The target was a flavodoxin domain-containing protein from a Dehalococcoidia bacterium.

Target sequence: MRTAIIYRSFLGSTRKYAEWLHESIESSDLFKPRQIHDKKLAEYDLVIICSGTYAGWISLRGYLTKKWPALQGKKVILLVVGLVPPEDAESIAAYMKIPENIRQEIQYFKVPGRWGSRNRDAVKKENLQPVLEYIQGLQS

Starting minibinder sequence: MTEEEEMEKFLKQFEGLSKEELEEILKSARKELKSIEEELAELDESEDVDSIRDEIRNGKILIRALERLKREA

Predicted complex (target, then binder):
């Protein structure tokens, strides 16, 4: 399954998770959003969008929404990186800003971010295990 | 949400960080914002730029909030 990993990282943690995914997924390529256009994107079966969240702003929400016509019909993972856990009202509100038709078709994960020494030990490769298990399940 | 409302949320989320932590974060955010601005400048005129402009707008607000916190730290 050819995989495109697309990321944007203002504070560093999101890039680290994207790099760990790239190391863990053999048939994957790593892109910043501008580095992959619609024609190239058509060559991939799985797309993983790695986005930081900052006080409820999911930085790549606009990108996901604008690219949805090119992503629709593919397997799409949204990986959000931030300090606030996924069950918190802020996280839910941020996720709910994504249009419903997109939310119904994507697979969402949220993992801990780090800013300076804040949450230093929480950013680790093992946080990606549920993501990797989901991807393995797609191949069955 | 207004720019001031977004600023207030960023100030609250990042309050309590040290001057050194804020400087580290600012270096990363400024580098990424510059990269995004370079991407915008290189886009084909036929491409939809609205999402990248929104990202730049919010990234600038984030950086201004971090700069204020650093001055006050």
């Amino acid at each position: 399954m050819r995989t495109a990993i697309i990321y944007r990282s203002f504070l560093g943690s999101t890039r680290k998770y994207a790099e760990w995914l790239h190391e863990s997924i053999e048939s994957s390529d790593l892109f910043k959003p501008r580095q992959i256009h619609d024609k190239k994107l058509a060559e991939y079966d799985l797309v993983i969008i790695c986005s930081g969240t900052y006080a409820g702003w999911i930085s790549l929400r606009g990108y996901l929404t604008k690219k949805w016509p090119a992503l629709q019909g593919k397997k799409v993972i949204l990986l959000v990186v931030g300090l606030v856990p996924p069950e918190d009202a802020e996280s839910i509100a941020a996720y709910m800003k994504i249009p419903e038709n997109i939310r119904q078709e994507i697979q969402y994960f949220k993992v801990p971010g780090r800013w300076g020494s804040r949450n230093r030990d929480a950013v680790k490769k093992e946080n990606l295990q549920p993501v990797l298990e989901y991807i393995q399940g797609l191949q069955s | 949400m207004t720019e001031e409302e977004e600023m207030e949320k960023f100030l609250k989320q990042f309050e309590g960080l040290s001057k050194e932590e804020l400087e580290e974060i600012l270096k990363s955010a400024r580098k990424e914002l510059k990269s995004i601005e370079e991407e915008l400048a290189e886009l084909d005129e036929s491409e939809d730029v609205d999402s990248i402009r929104d990202e730049i707008r919010n990234g600038k607000i984030l950086i201004r909030a971090l700069e204020r916190l650093k001055r006050e730290a």

All structures described here, and every gain, loss or lack of change in binding, were computed rather than measured.

## Trial 1: Positions 32 and 39

E32→D + E39→G, both in the binder's second helix, greatly reduced predicted binding. E32 had formed salt bridges with target R8 and K32, and E39 with target R8. The variant could not be placed reliably on the target, perhaps because aspartate reaches less far and glycine has no side chain and destabilizes helices.

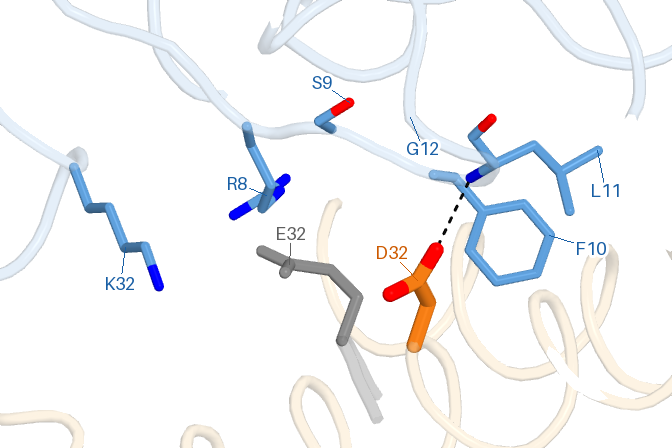
E32→D near target R8, F10 and K32, with the old side chain gray, the new one orange and target residues blue. Each close-up shows one of several predicted models, with close polar atoms joined by dashes; the text follows the consensus of the predictions, so the two can differ.

## Trial 2: Positions 55 and 58

With E55→M + N58→S in the third helix, the binder scored far below the parent sequence. E55 had paired with target R8, and N58 had rested against target W57. No dependable complex emerged, possibly because methionine could not balance the arginine's charge.

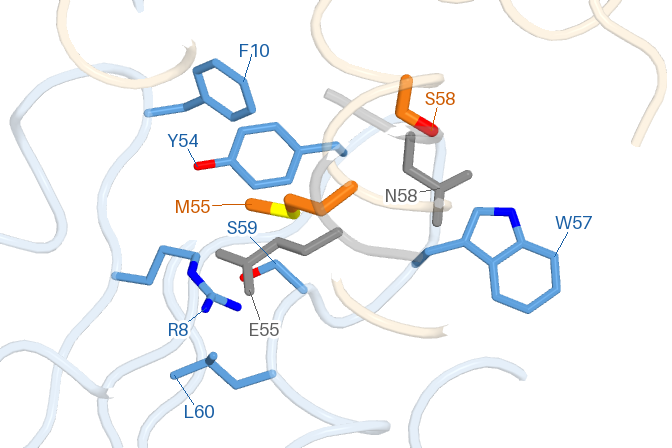
E55→M + N58→S near target R8, W57 and S59.

## Trial 3: Positions 14, 32, 36 and 43

F14→N + E32→K + I36→S + L43→F was predicted to impair binding severely. In the first helix, residue 14 kept target W115 but lost target L11. Lysine at 32 forfeited the salt bridges to target R8 and K32, and serine at 36 gave up isoleucine's contact with target R8 and F10. Loop residue 43 still met target R34. Lost charge pairing and nonpolar surface could both have contributed.

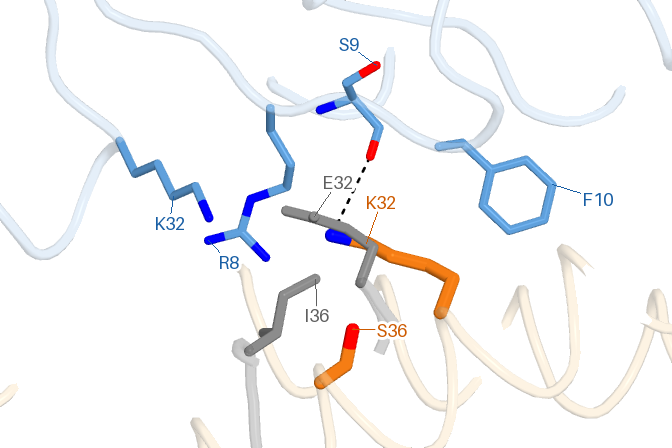
E32→K + I36→S beside target R8, F10 and K32.

## Trial 4: Positions 28, 42, 48 and 51

Predicted binding fell sharply with S28→A + E42→D + D48→E + S51→A. Alanine lacked the hydroxyl through which S28 had hydrogen-bonded to the backbone of target F10, and neighboring binder A29 lost its bond there too. Salt bridges from residue 42 to target R34 and from loop residue 48 to target K66 disappeared, as did the contact between residue 51 and target G62.

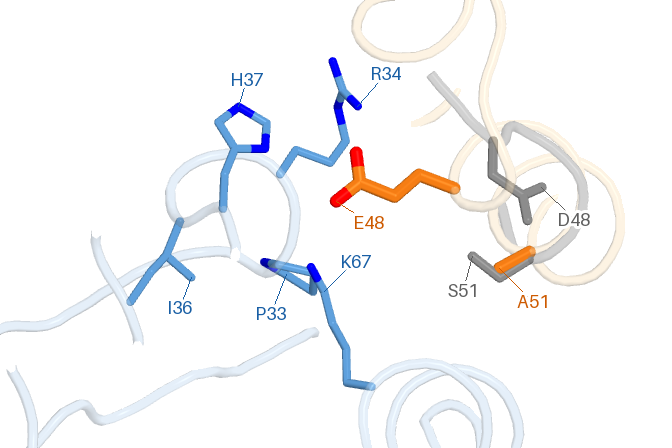
D48→E + S51→A near target R34, H37 and K67, with the old binder overlaid on the new pose.

## Trial 5: Positions 13 and 35

Q13→E + S35→D improved predicted binding. In the first helix, E13 kept glutamine's hydrogen bond to the backbone of target A55 and added contacts with target Y54 and R118, though it approached the similarly charged target E90. D35 only grazed target K32 and R34. Extra negative charge may have suited these basic surroundings. Both changes entered the parent sequence.

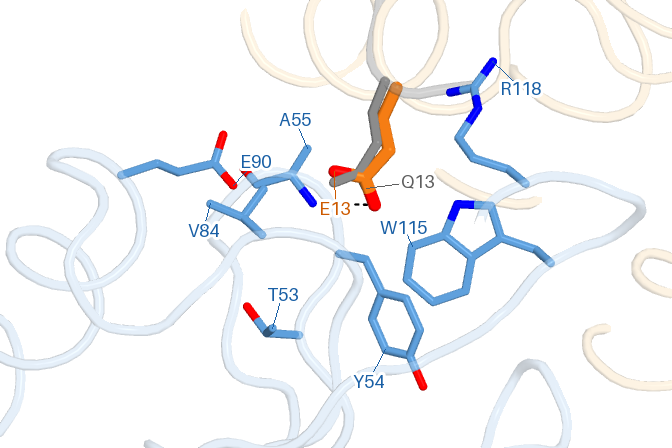
Q13→E among target Y54, A55, E90 and R118.

## Trial 6: Positions 24 and 51

E24→K + S51→Y scored above the parent sequence. Residue 24 made no lasting contact in either form. In the third helix, S51 had reached only target G62, whereas tyrosine also lay against target Y63 and K66. Broader coverage of this target helix was the likelier explanation, although the changes were not tested separately. Both were carried forward.

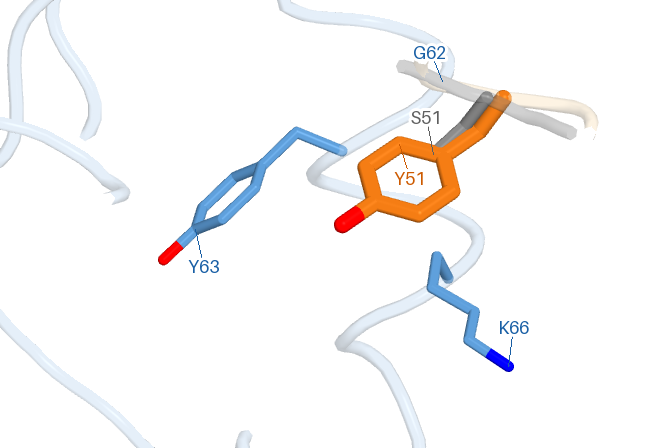
S51→Y against target G62, Y63 and K66.

## Trial 7: Positions 36 and 39

I36→S + E39→M caused a large reduction in predicted binding. Serine hydrogen-bonded to target R8 but lost isoleucine's packing against that residue and target F10. Methionine stayed beside target P33 and R34 without the salt bridge to R8. The new hydrogen bond apparently could not offset these losses.

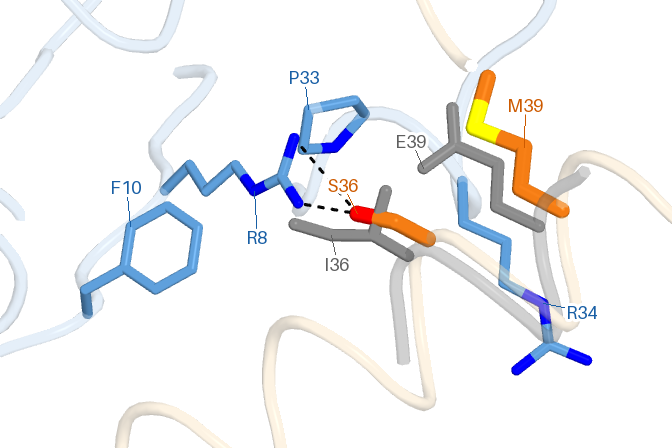
I36→S + E39→M near target R8, F10, P33 and R34.

## Trial 8: Positions 10 and 36

The variant carrying F10→H + I36→A scored well below the parent sequence. Binder F10, in the first helix, had nestled against target Y54, A55 and W57, and the more polar histidine lost W57. Alanine at 36 lost target F10 and scarcely reached target R8. Both changes removed hydrophobic surface, a plausible shared cause.

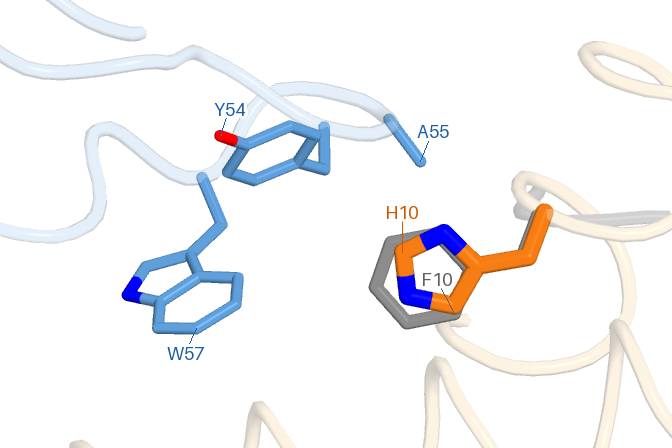
F10→H beside target Y54, A55 and W57.

## Trial 9: Positions 9 and 55

Predicted binding was reduced by K9→R + E55→N. Arginine made firmer contact with target A55 than lysine had. N55 stayed against target W57 and hydrogen-bonded to target R8 and the backbone of target S59, but the salt bridge was gone. Neutral hydrogen bonds seemed an incomplete substitute for a charge pair.

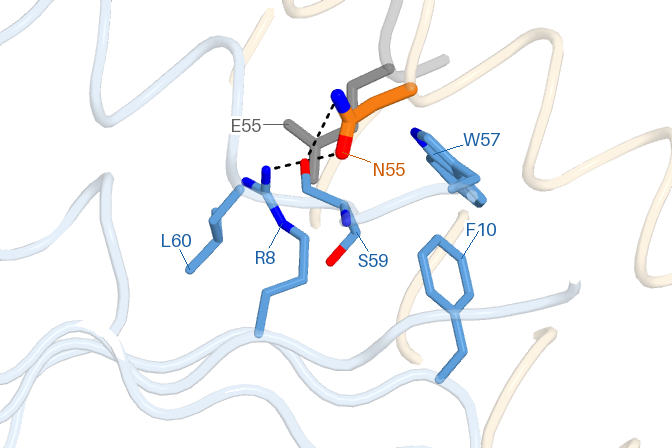
E55→N near target R8, W57 and S59.

## Trial 10: Positions 32 and 55

E32→W + E55→F was predicted to weaken binding greatly. Both rings found partners, including target Y54, but the glutamates' salt bridges to target R8 and K32 vanished. The binder settled in a different position, with its F10 leaving target Y54 and A55 for target W115. Aromatic bulk appeared poorly suited to this charged patch.

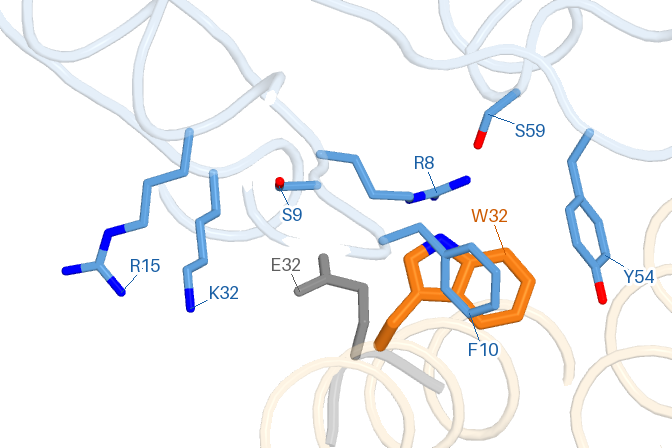
E32→W near target R8, F10, K32 and Y54.

## Trial 11: Positions 38, 39, 55 and 58

Predicted binding improved with E38→K + E39→Q + E55→D + N58→K. K38 still touched target R34, without the former salt bridge, and Q39 replaced its salt bridge to target R8 with a hydrogen bond. D55 preserved the charge pair with R8, while K58 stayed against target W57 despite nearby positive target R61. Elsewhere, binder D48 paired with target K66. These contacts did not clearly explain the gain. All four changes joined the parent sequence.

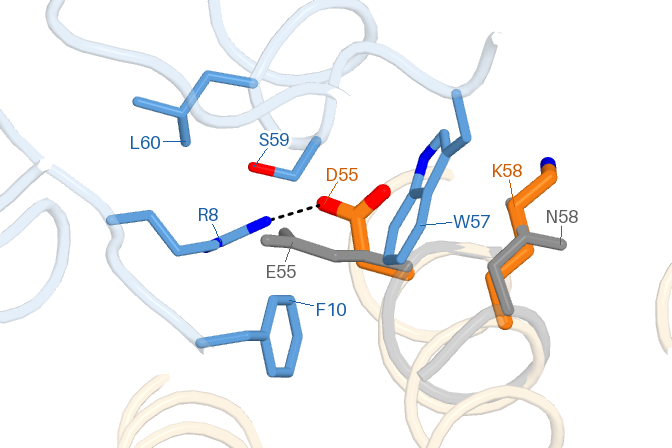
E55→D + N58→K near target R8, W57 and S59.

## Trial 12: Positions 17 and 36

L17→I + I36→R strongly reduced predicted binding. Loop residue 17 kept its contact with target W115. R36 still lay against target R8 and F10 but brought positive charge next to R8, and binder A29 lost its backbone hydrogen bond to target F10. Repulsion may have disturbed a site better suited to a nonpolar side chain.

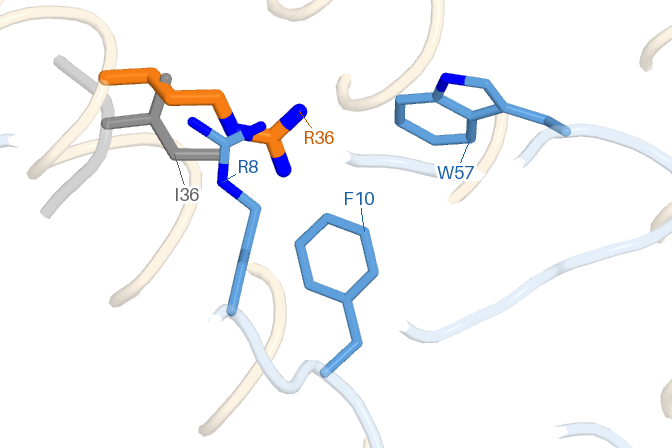
I36→R beside target R8, F10 and W57.

## Trial 13: Positions 21 and 42

E21→S + E42→D left predicted binding essentially unchanged. Serine, early in the second helix, made less contact with target G116 and S117 but kept a hydrogen bond to the S117 backbone. D42 lost the salt bridge to target R34. Both longer side chains seemed dispensable here, but the parent sequence was retained.

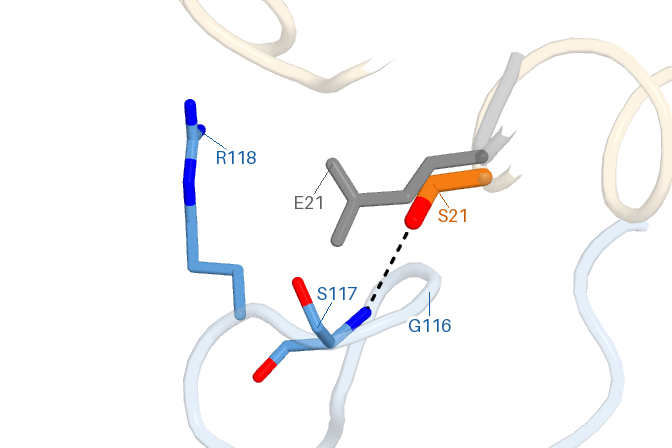
E21→S beside target G116, S117 and R118.

## Trial 14: Positions 29 and 38

With A29→Q + K38→A, predicted binding dropped steeply. Binder A29 had sat against target F10, hydrogen-bonded backbone to backbone. Glutamine still touched F10 and bonded to its backbone, but the link between the main chains was lost. Residue 38 remained against target R34. A larger side chain at 29 may have hindered the close approach.

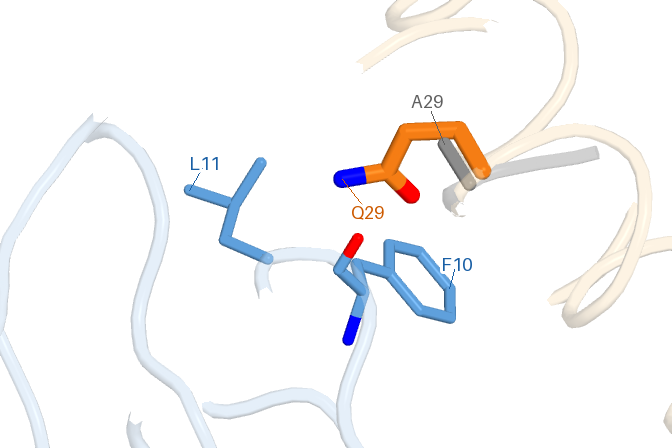
A29→Q beside target F10 and L11.

## Trial 15: Positions 25 and 55

I25→T + D55→L scored far below the parent sequence. Threonine kept the contact with target L11. Leucine touched target R8, F10, W57 and S59 but could not form a salt bridge, and R8 paired with binder E32 and D35 instead. As in earlier variants, losing the acid at 55 accompanied a poorer prediction.

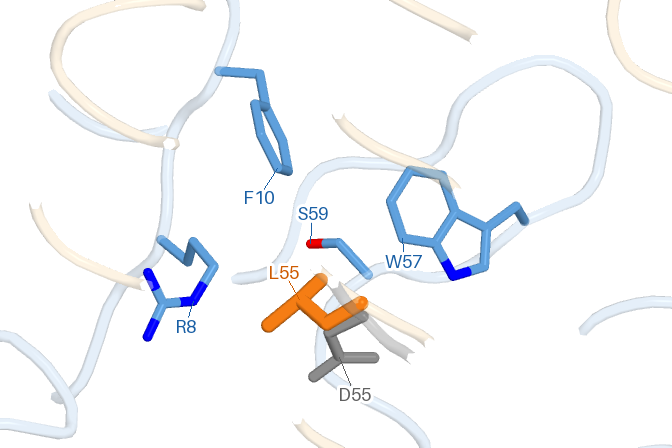
D55→L among target R8, F10, W57 and S59.

## Trial 16: Positions 10, 29, 51 and 66

F10→Y + A29→Y + Y51→L + L66→K was predicted to impair binding greatly. Binder F10 had met target Y54 and A55, Y51 had covered target G62, Y63 and K66, and L66 had only brushed target L11. The variant's placement was too uncertain to assign new contacts. Crowding at 29, where alanine had fitted against target F10, was one possible cause.

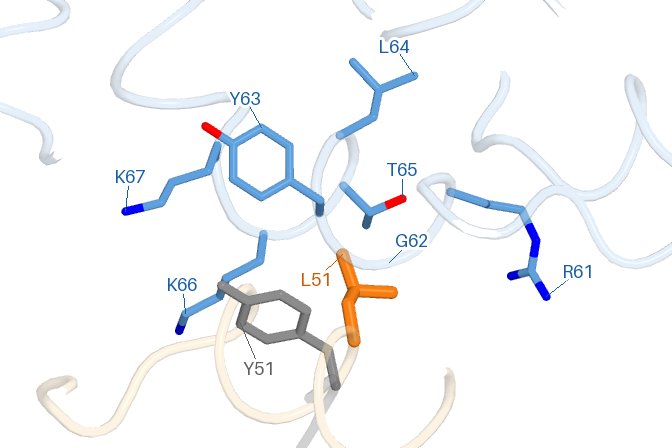
Y51→L near target G62, Y63 and K66, with the variant overlaid on the earlier design's pose.

## The resulting design

The best design came from trial 11 and carried Q13→E + E24→K + S35→D + E38→K + E39→Q + S51→Y + E55→D + N58→K. Its predicted binding was much improved over the start, and its interface was modelled with confidence.

Final sequence: MTEEEEMEKFLKEFEGLSKEELEKILKSARKELKDIEKQLAELDESEDVDYIRDDIRKGKILIRALERLKREA

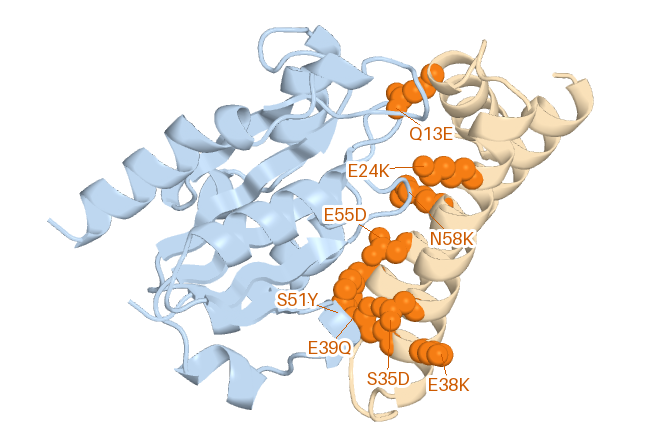
The final complex, with the target pale blue, the binder pale orange and side chains differing from the start as orange spheres.

Because changes always came in groups, preferences at single positions remained inferences. Around target R8 and F10, the predictions favored an acid at binder 55, glutamate at 32 and isoleucine at 36, with glutamine accepted at 39. They also favored serine at 28 and a small alanine at 29, both hydrogen-bonded to the backbone of target F10.

Flanking this center, the best-scoring design placed phenylalanine at 10 and glutamate at 13 against target Y54 and A55, and nonpolar residues at 14, 17 and 25 against target L11 and W115. Tyrosine at 51 covered the target helix bearing G62, Y63 and K66, while aspartate at 48 paired with K66. Positions 21 and 42 tolerated shorter side chains.

The predictions argued against removing the negative charge at 32 or 55, placing a small or positive residue at 36, enlarging 29, or trading the salt bridges around target R8 for hydrophobic bulk.